Side-chain replacements in a minibinder against a putative nitroreductase

The target is a putative NAD(P)H nitroreductase from Actinomycetota.

Target sequence: MTVPLTPSDRIAAVDSVIRGRRTCLQVDPDRRVERDVVAELCDLATWAPNHRRTEPWRFAAFDGDGRERLGDCLADALAARGAPPERVTKTRRKYLRAPVVVVVATSLGVDEVDTAERRDAVAAGVQNLLLAATARGLASFWSSVPVPDASELLDLCGFESGARAIAAIYLGHPTGECPPPPRRRAAVGWIS

Starting binder sequence: FVMSEKLKSFIELLKQSGIDEKLDKAVKEFLEELAKSNMSEEEANEELAIRLYDVYIRHLNDED

The predicted pose of the binder on its target:
Amino acid sequence: MTVPLTPSDRIAAVDSVIRGRRTCLQVDPDRRVERDVVAELCDLATWAPNHRRTEPWRFAAFDGDGRERLGDCLADALAARGAPPERVTKTRRKYLRAPVVVVVATSLGVDEVDTAERRDAVAAGVQNLLLAATARGLASFWSSVPVPDASELLDLCGFESGARAIAAIYLGHPTGECPPPPRRRAAVGWIS
Amino acid sequence: FVMSEKLKSFIELLKQSGIDEKLDKAVKEFLEELAKSNMSEEEANEELAIRLYDVYIRHLNDED
Repeated sequence: MTVPLTPSDRIAAVDSVIRGRRTCLQVDPDRRVERDVVAELCDLATWAPNHRRTEPWRFAAFDGDGRERLGDCLADALAARGAPPERVTKTRRKYLRAPVVVVVATSLGVDEVDTAERRDAVAAGVQNLLLAATARGLASFWSSVPVPDASELLDLCGFESGARAIAAIYLGHPTGECPPPPRRRAAVGWIS
Repeated sequence: FVMSEKLKSFIELLKQSGIDEKLDKAVKEFLEELAKSNMSEEEANEELAIRLYDVYIRHLNDED
């Protein structure tokens, strides 16, 4: 049983983690992230709101030589689809830049509205995952996935037909400071 | 055009990714556009930061 934070401490903790999250690949690719930590992050992702409670999230974590298998899979899929050789070469190796890469996919809905709502829920889940990683002192980078519905990728990940990858999340222990995103303060329109 | 100290520090962080030449090119292009605009100095600092961050993100994604 955990002791709840005071309201003031809870506000500060959440705000600090949200403001502190960075797109960051300054990580040590040889320093392991424990598999139970990765599993906990993925579990926390599933606390996102999910209209109709469809559980649309799918996770496949790649570490060690698995990262090379991911790169080979996506590079080969790109080559088969006529991608430029330079892109194929870069894709083959880029998942080695962190000790862990998590592919996150959304399941196919029964129609376009359902599919869009599933994607929304999975994206909210990815943000939960990134915040949880930040709170644990991990760096993270949400990259898009080339050929996100390729049968080769889905087979490698163990995902069902119709699933679509929406993220390749790099995770690692930071080795340096990453730049905060520049941004403008939100404007709120009030309607009374 | 005078870069704020905040923007200078931000650029130093971006340079840790080894993209100095790409950053220099983006700054040069921005300055050429700025000379033709009515943008305030504050607006210019904000806009340049956004553009340089995009260079960094594209680099991380291997999207030269």

All structures and binding effects are computed rather than measured, and may be mistaken.

The first candidate introduces L13F, N61L and D62F into the starting binder, the initial template. Binder Leu13 (helix 1) touches target Glu177 and Pro179, Asn61 (helix 3) meets target Phe141 and hydrogen-bonds to Ser143, and Asp62 (C-terminal tail) touches target Lys90. The resulting complex is likely looser than with the template. All three new residues make contacts, but hydrogen bonds to target Ser143 and Thr23 disappear, which may outweigh the added packing.

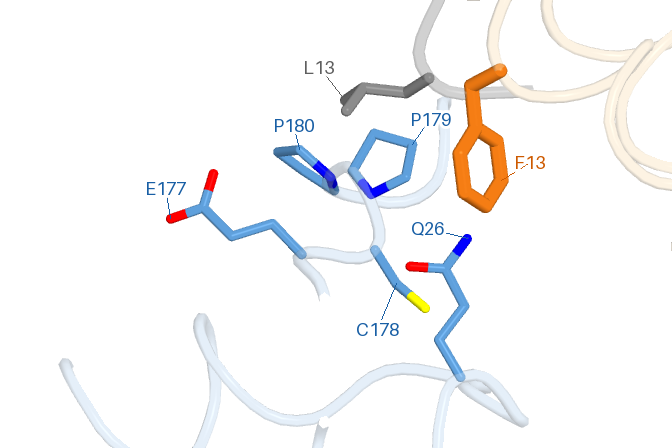
L13F near target Gln26 and Pro179, with the old side chain gray, the new one orange and target residues blue. These views use one predicted model apiece and draw its polar contacts as dashes; the text goes by what most predictions agree on, which may be fewer bonds.

The next candidate carries Y53E, L60I and D62T. In helix 3, binder Tyr53 rests on target Pro181 and Pro182, while Leu60 contacts target Leu25, Phe141 and Arg97. Our model suggests that these replacements greatly hinder recognition. No reliable binding geometry emerges, so contacts cannot explain the result.

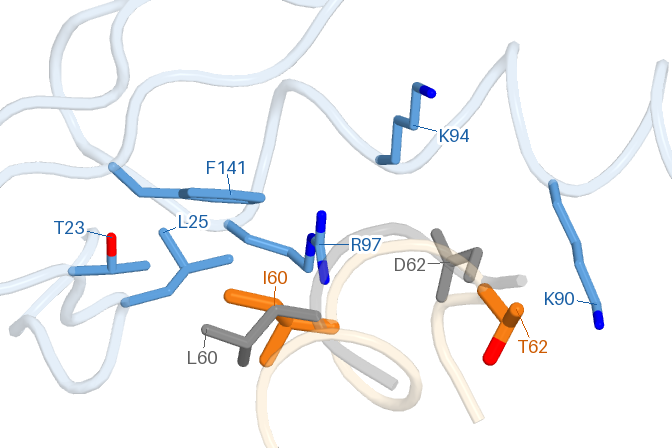
L60I and D62T near target Leu25, Lys90 and Phe141.

Consider A49F, L60M and N61F, the first replacing a helix 3 alanine that lies against target Pro182. This set tends to worsen predicted binding. Binder Met60 reaches target Thr23 and Cys24, but Phe49 only grazes its proline. Lost hydrogen bonds to target Arg97 and Ser143 may contribute.

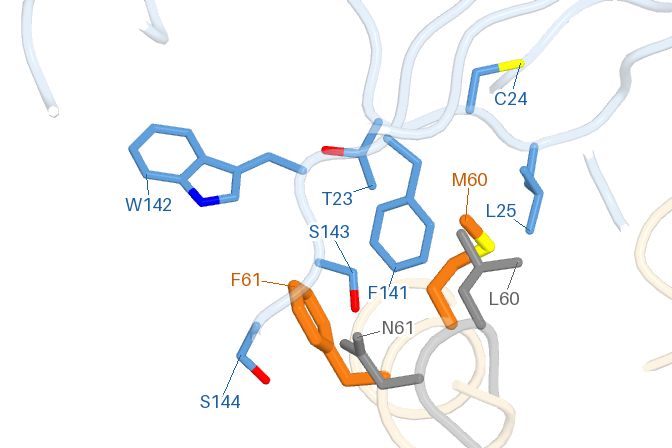
L60M and N61F near target Cys24, Phe141 and Ser143.

Another candidate combines N61E with Q16K, at a helix 1 position skimming target Gln26 and Glu177, and I50V, at a helix 3 contact with target Pro182. Incorporating them is expected to boost affinity, and this becomes the template. Binder Glu61 hydrogen-bonds to target Ser143, Lys94 and the Ser144 backbone, while the tail gains salt bridges to target Lys90 and Lys94. This polar network plausibly explains the gain, although no replacement is tested alone.

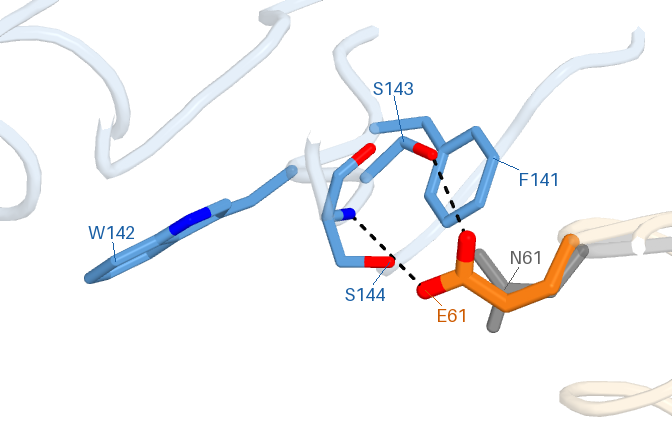
N61E near target Phe141, Ser143 and Ser144.

Y53M, E61Y and E63I alter the binder's proline-facing tyrosine, its new glutamate and a tail residue paired with target Lys94. The complex is likely far looser than with the template. The binder cannot be placed confidently, perhaps because contacts at both ends of the interface change together.

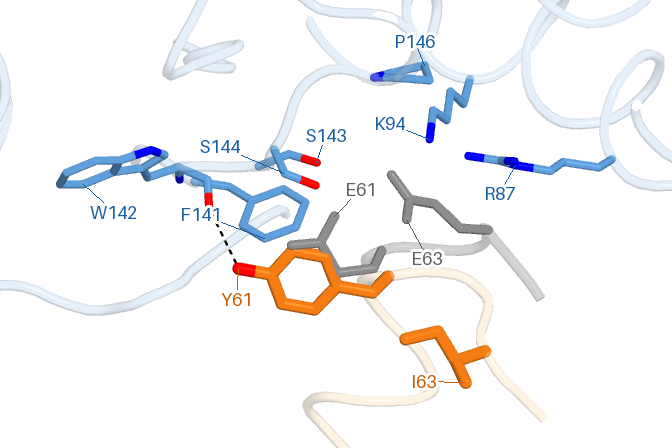
E61Y and E63I near target Lys94, Phe141 and Ser144.

S4T, L13I and E46Y change a binder loop serine without stable contacts, the leucine beside target Pro179, and a helix 3 glutamate paired with target Arg184. Our model suggests that recognition is essentially unaffected, and the template stays. Binder Ile13 adds target Cys178, and Tyr46 lies along target Pro182 to Arg184. Losing salt bridges to target Arg184 and Lys90 may offset this packing.

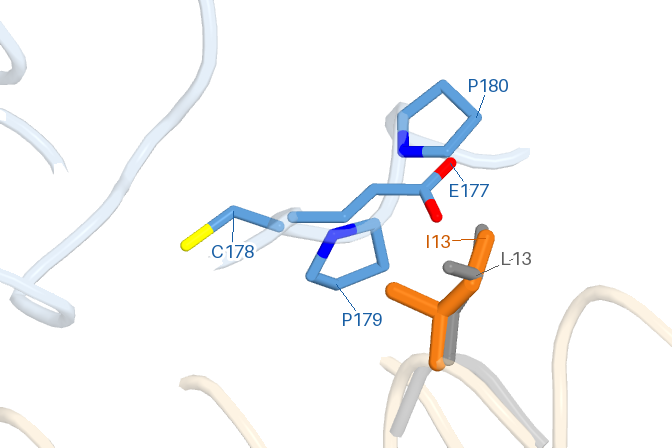
L13I near target Glu177, Cys178 and Pro179.

Now consider L13V, Y56D and E61D. Binder Tyr56, in helix 3, hydrogen-bonds to the target Thr23 backbone and touches Pro179. The combination tends to worsen predicted binding sharply. No dependable structure results, though the short aspartates might fail to reach the former hydrogen-bond partners.

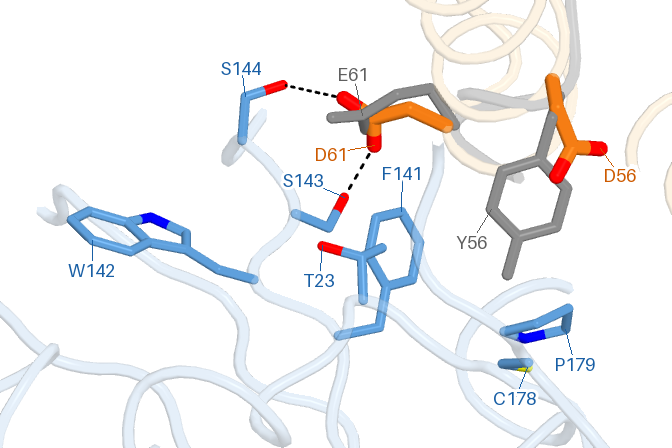
E61D and Y56D near target Thr23, Ser143 and Pro179.

L13R, K16N and E61F replace two binder residues near target Glu177 and the glutamate bonded to the target serines. Incorporating them is expected to reduce affinity substantially. Binder Arg13 pairs with target Glu177 but leaves Pro179, and binder Phe61 retains only target Phe141. The new salt bridge apparently cannot compensate for lost hydrogen bonds and tail salt bridges.

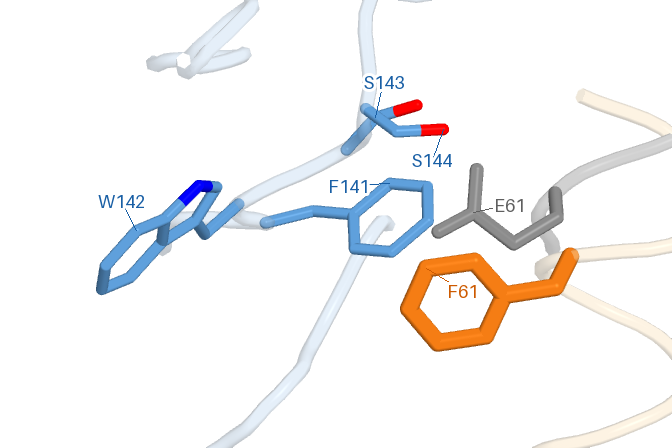
E61F near target Phe141, Ser143 and Ser144.

The following candidate combines L13I and K16N with E63D, shortening a tail residue that contacts target Lys94 and Ser144. Its complex is likely tighter, and it becomes the template. Binder Ile13 again adds target Cys178, Asn16 hydrogen-bonds to target Gln26 and the Glu177 backbone, and binder Asp63 keeps the salt bridge. Better anchoring of helix 1 is a possible reason, though both of its replacements also occur in candidates that bring no gain.

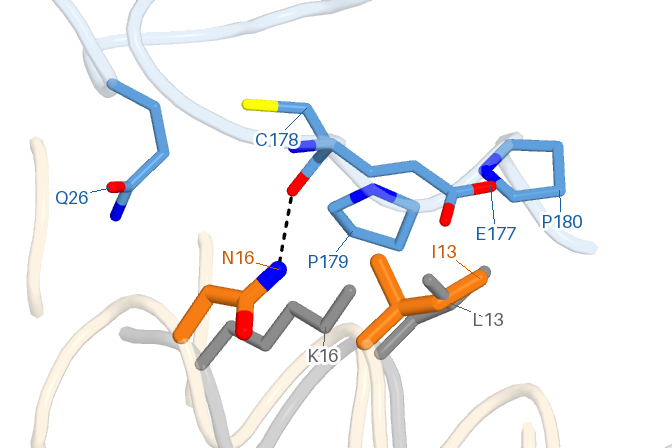
L13I and K16N near target Gln26, Glu177 and Cys178.

E46Y, I57E and H59Y all fall in helix 3, where the old residues respectively pair with target Arg184, touch Thr23 and brush Arg97. Our model suggests that they enhance recognition, and all three enter the template. Binder Tyr46 spans target Pro182 to Arg184, whereas the other two make only marginal contact. The ring's packing may help, but the earlier neutral candidate also contains E46Y, so credit remains uncertain.

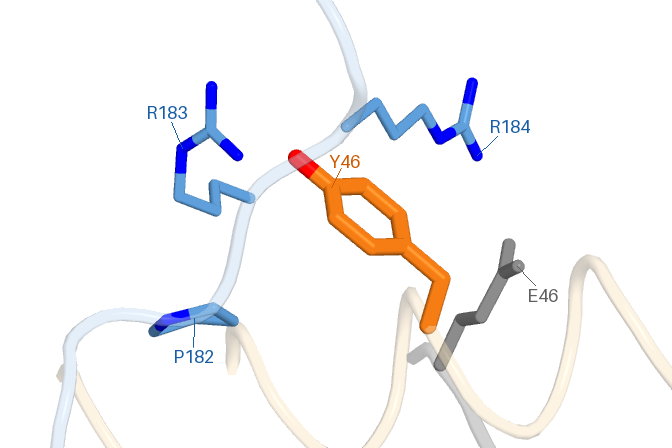
E46Y near target Pro182, Arg183 and Arg184.

Consider next L14M, Y53F and D63E. Binder Leu14 (helix 1) and Tyr53 both touch target Pro179, and binder Asp63 now pairs with target Arg87 and Lys94. These replacements tend to worsen predicted binding greatly. Proline contacts persist, but binder Glu63 forms neither salt bridge and Asn16 loses its hydrogen bonds, suggesting that the cost lies in polar contacts.

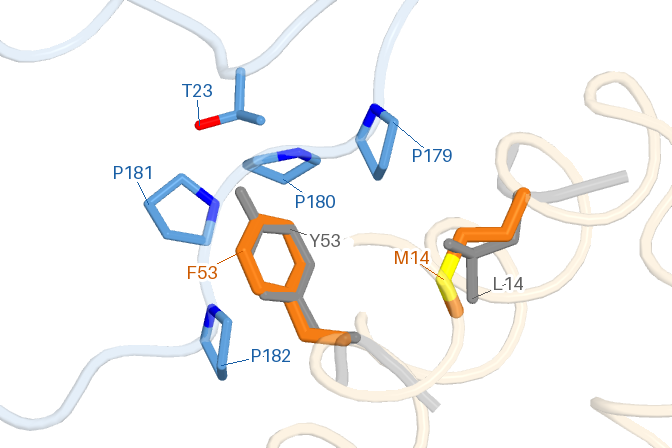
Y53F and L14M near target Pro179, Pro181 and Pro182.

A49G and Y59N alter light contacts with target Pro182 and Arg97, and the accompanying L60M replaces a leucine set against target Thr23, Leu25 and Phe141. The complex is likely looser than with the template. Binder Met60 adds target Cys24, while binder Phe10 (helix 1) loses target Pro180. These small changes explain little, although glycine may destabilize helix 3.

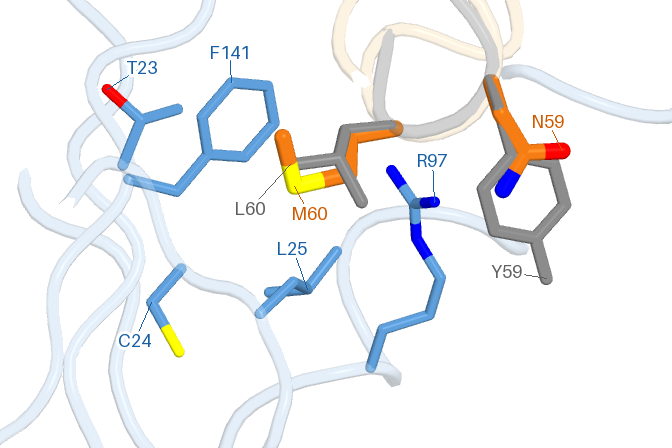
L60M and Y59N near target Cys24, Arg97 and Phe141.

I13W, A49M and Y53V change binder residues along the target stretch from Glu177 to Pro182. Our model suggests that they strongly hinder recognition. Binder Trp13 gains packing and hydrogen bonds, but Val53, Phe10 and Leu14 all lose proline contacts. Covering the target prolines appears to matter more than these additions.

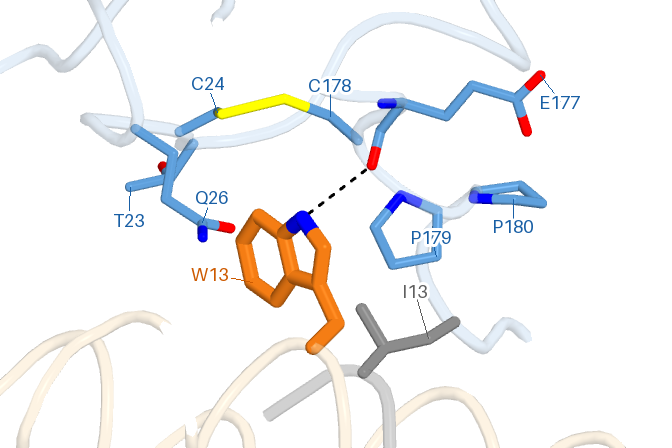
I13W near target Cys24, Gln26 and Glu177.

Y59F, L60R and E61R alter the end of helix 3, which faces target Arg97, Phe141 and Ser143. Consider their joint effect, which tends toward much worse predicted binding. No trustworthy arrangement is found, but two arginines could be repelled by the basic target residues nearby.

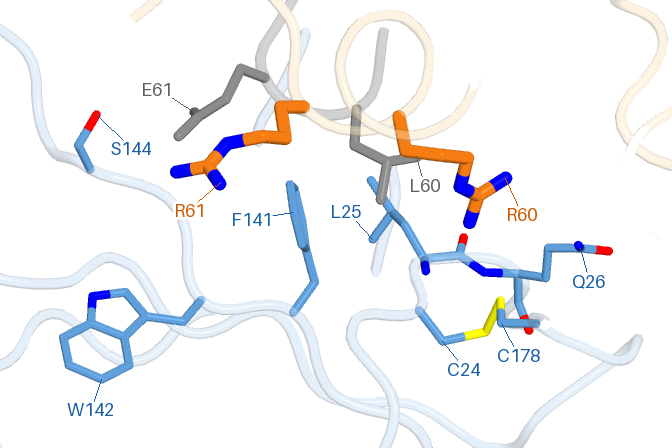
L60R and E61R near target Leu25, Phe141 and Ser144.

I13N, Y46Q and D62E replace the binder's contacts with target Glu177 to Pro179, Pro182 to Arg184, and Lys90, respectively. Incorporating them is expected to reduce affinity markedly. The binder shifts, all three positions make less contact, and its Phe10 and Leu14 lose proline contacts. Polar amides may hold this loop less well than isoleucine and tyrosine.

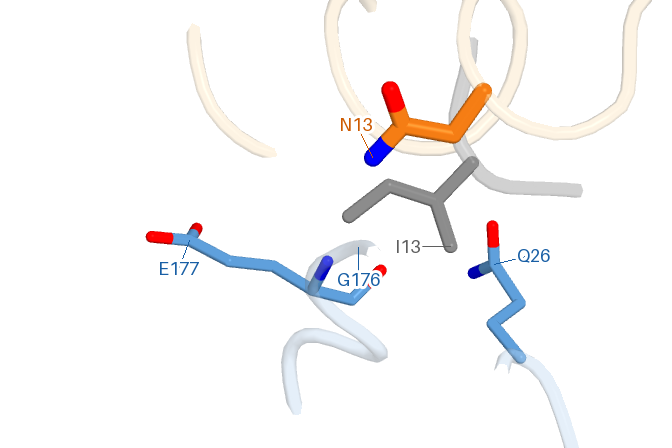
I13N near target Gln26, Gly176 and Glu177, with the old binder overlaid on the new pose.

Y53R, D62L and D63E replace the binder tyrosine covering the target prolines and the aspartates paired with target Arg87, Lys90 and Lys94. The complex is likely far looser than with the template. Binder Arg53 loses target Pro179, Leu62 offers packing without a salt bridge, and Glu63 disengages. Weaker charge pairing and reduced proline coverage probably both contribute.

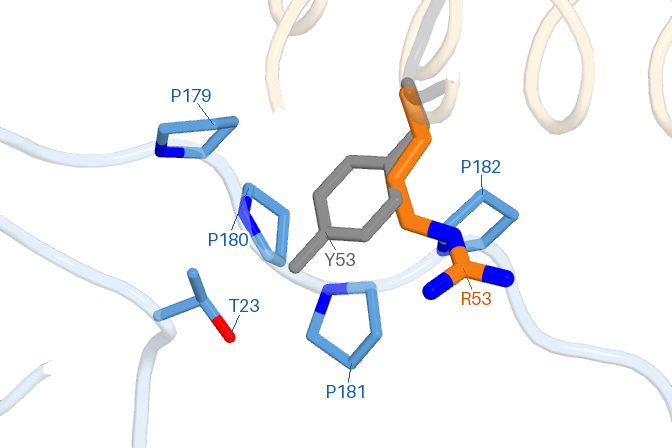
Y53R near target Pro179, Pro181 and Pro182.

The best design carries L13I, Q16N, E46Y, I50V, I57E, H59Y, N61E and E63D. It is predicted to bind far better than the starting binder, with a confidently modelled interface.

Final binder sequence: FVMSEKLKSFIEILKNSGIDEKLDKAVKEFLEELAKSNMSEEEANYELAVRLYDVYERYLEDDD

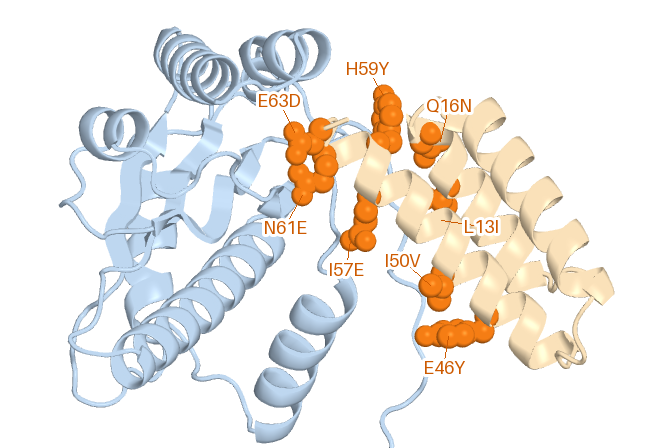
The final complex, with the target pale blue, the binder pale orange and changed side chains as orange spheres.

The predictions favor nonpolar and aromatic coverage of the target's proline-rich loop, supplied by binder Phe10, Ile13, Leu14, Tyr46, Val50, Tyr53 and Tyr56, with Asn16 hydrogen-bonding at the edge. They also favor binder Leu60 against target Leu25 and Phe141, a glutamate at binder position 61 reaching target Ser143 and Ser144, and aspartates at binder positions 62 to 64 facing target Arg87, Lys90 and Lys94. They disfavor replacing binder Tyr53 or Leu60, placing hydrophobic or basic residues at position 61, making position 13 polar or bulky, and removing tail charges. Because every candidate combines replacements, these preferences for individual positions remain inferences.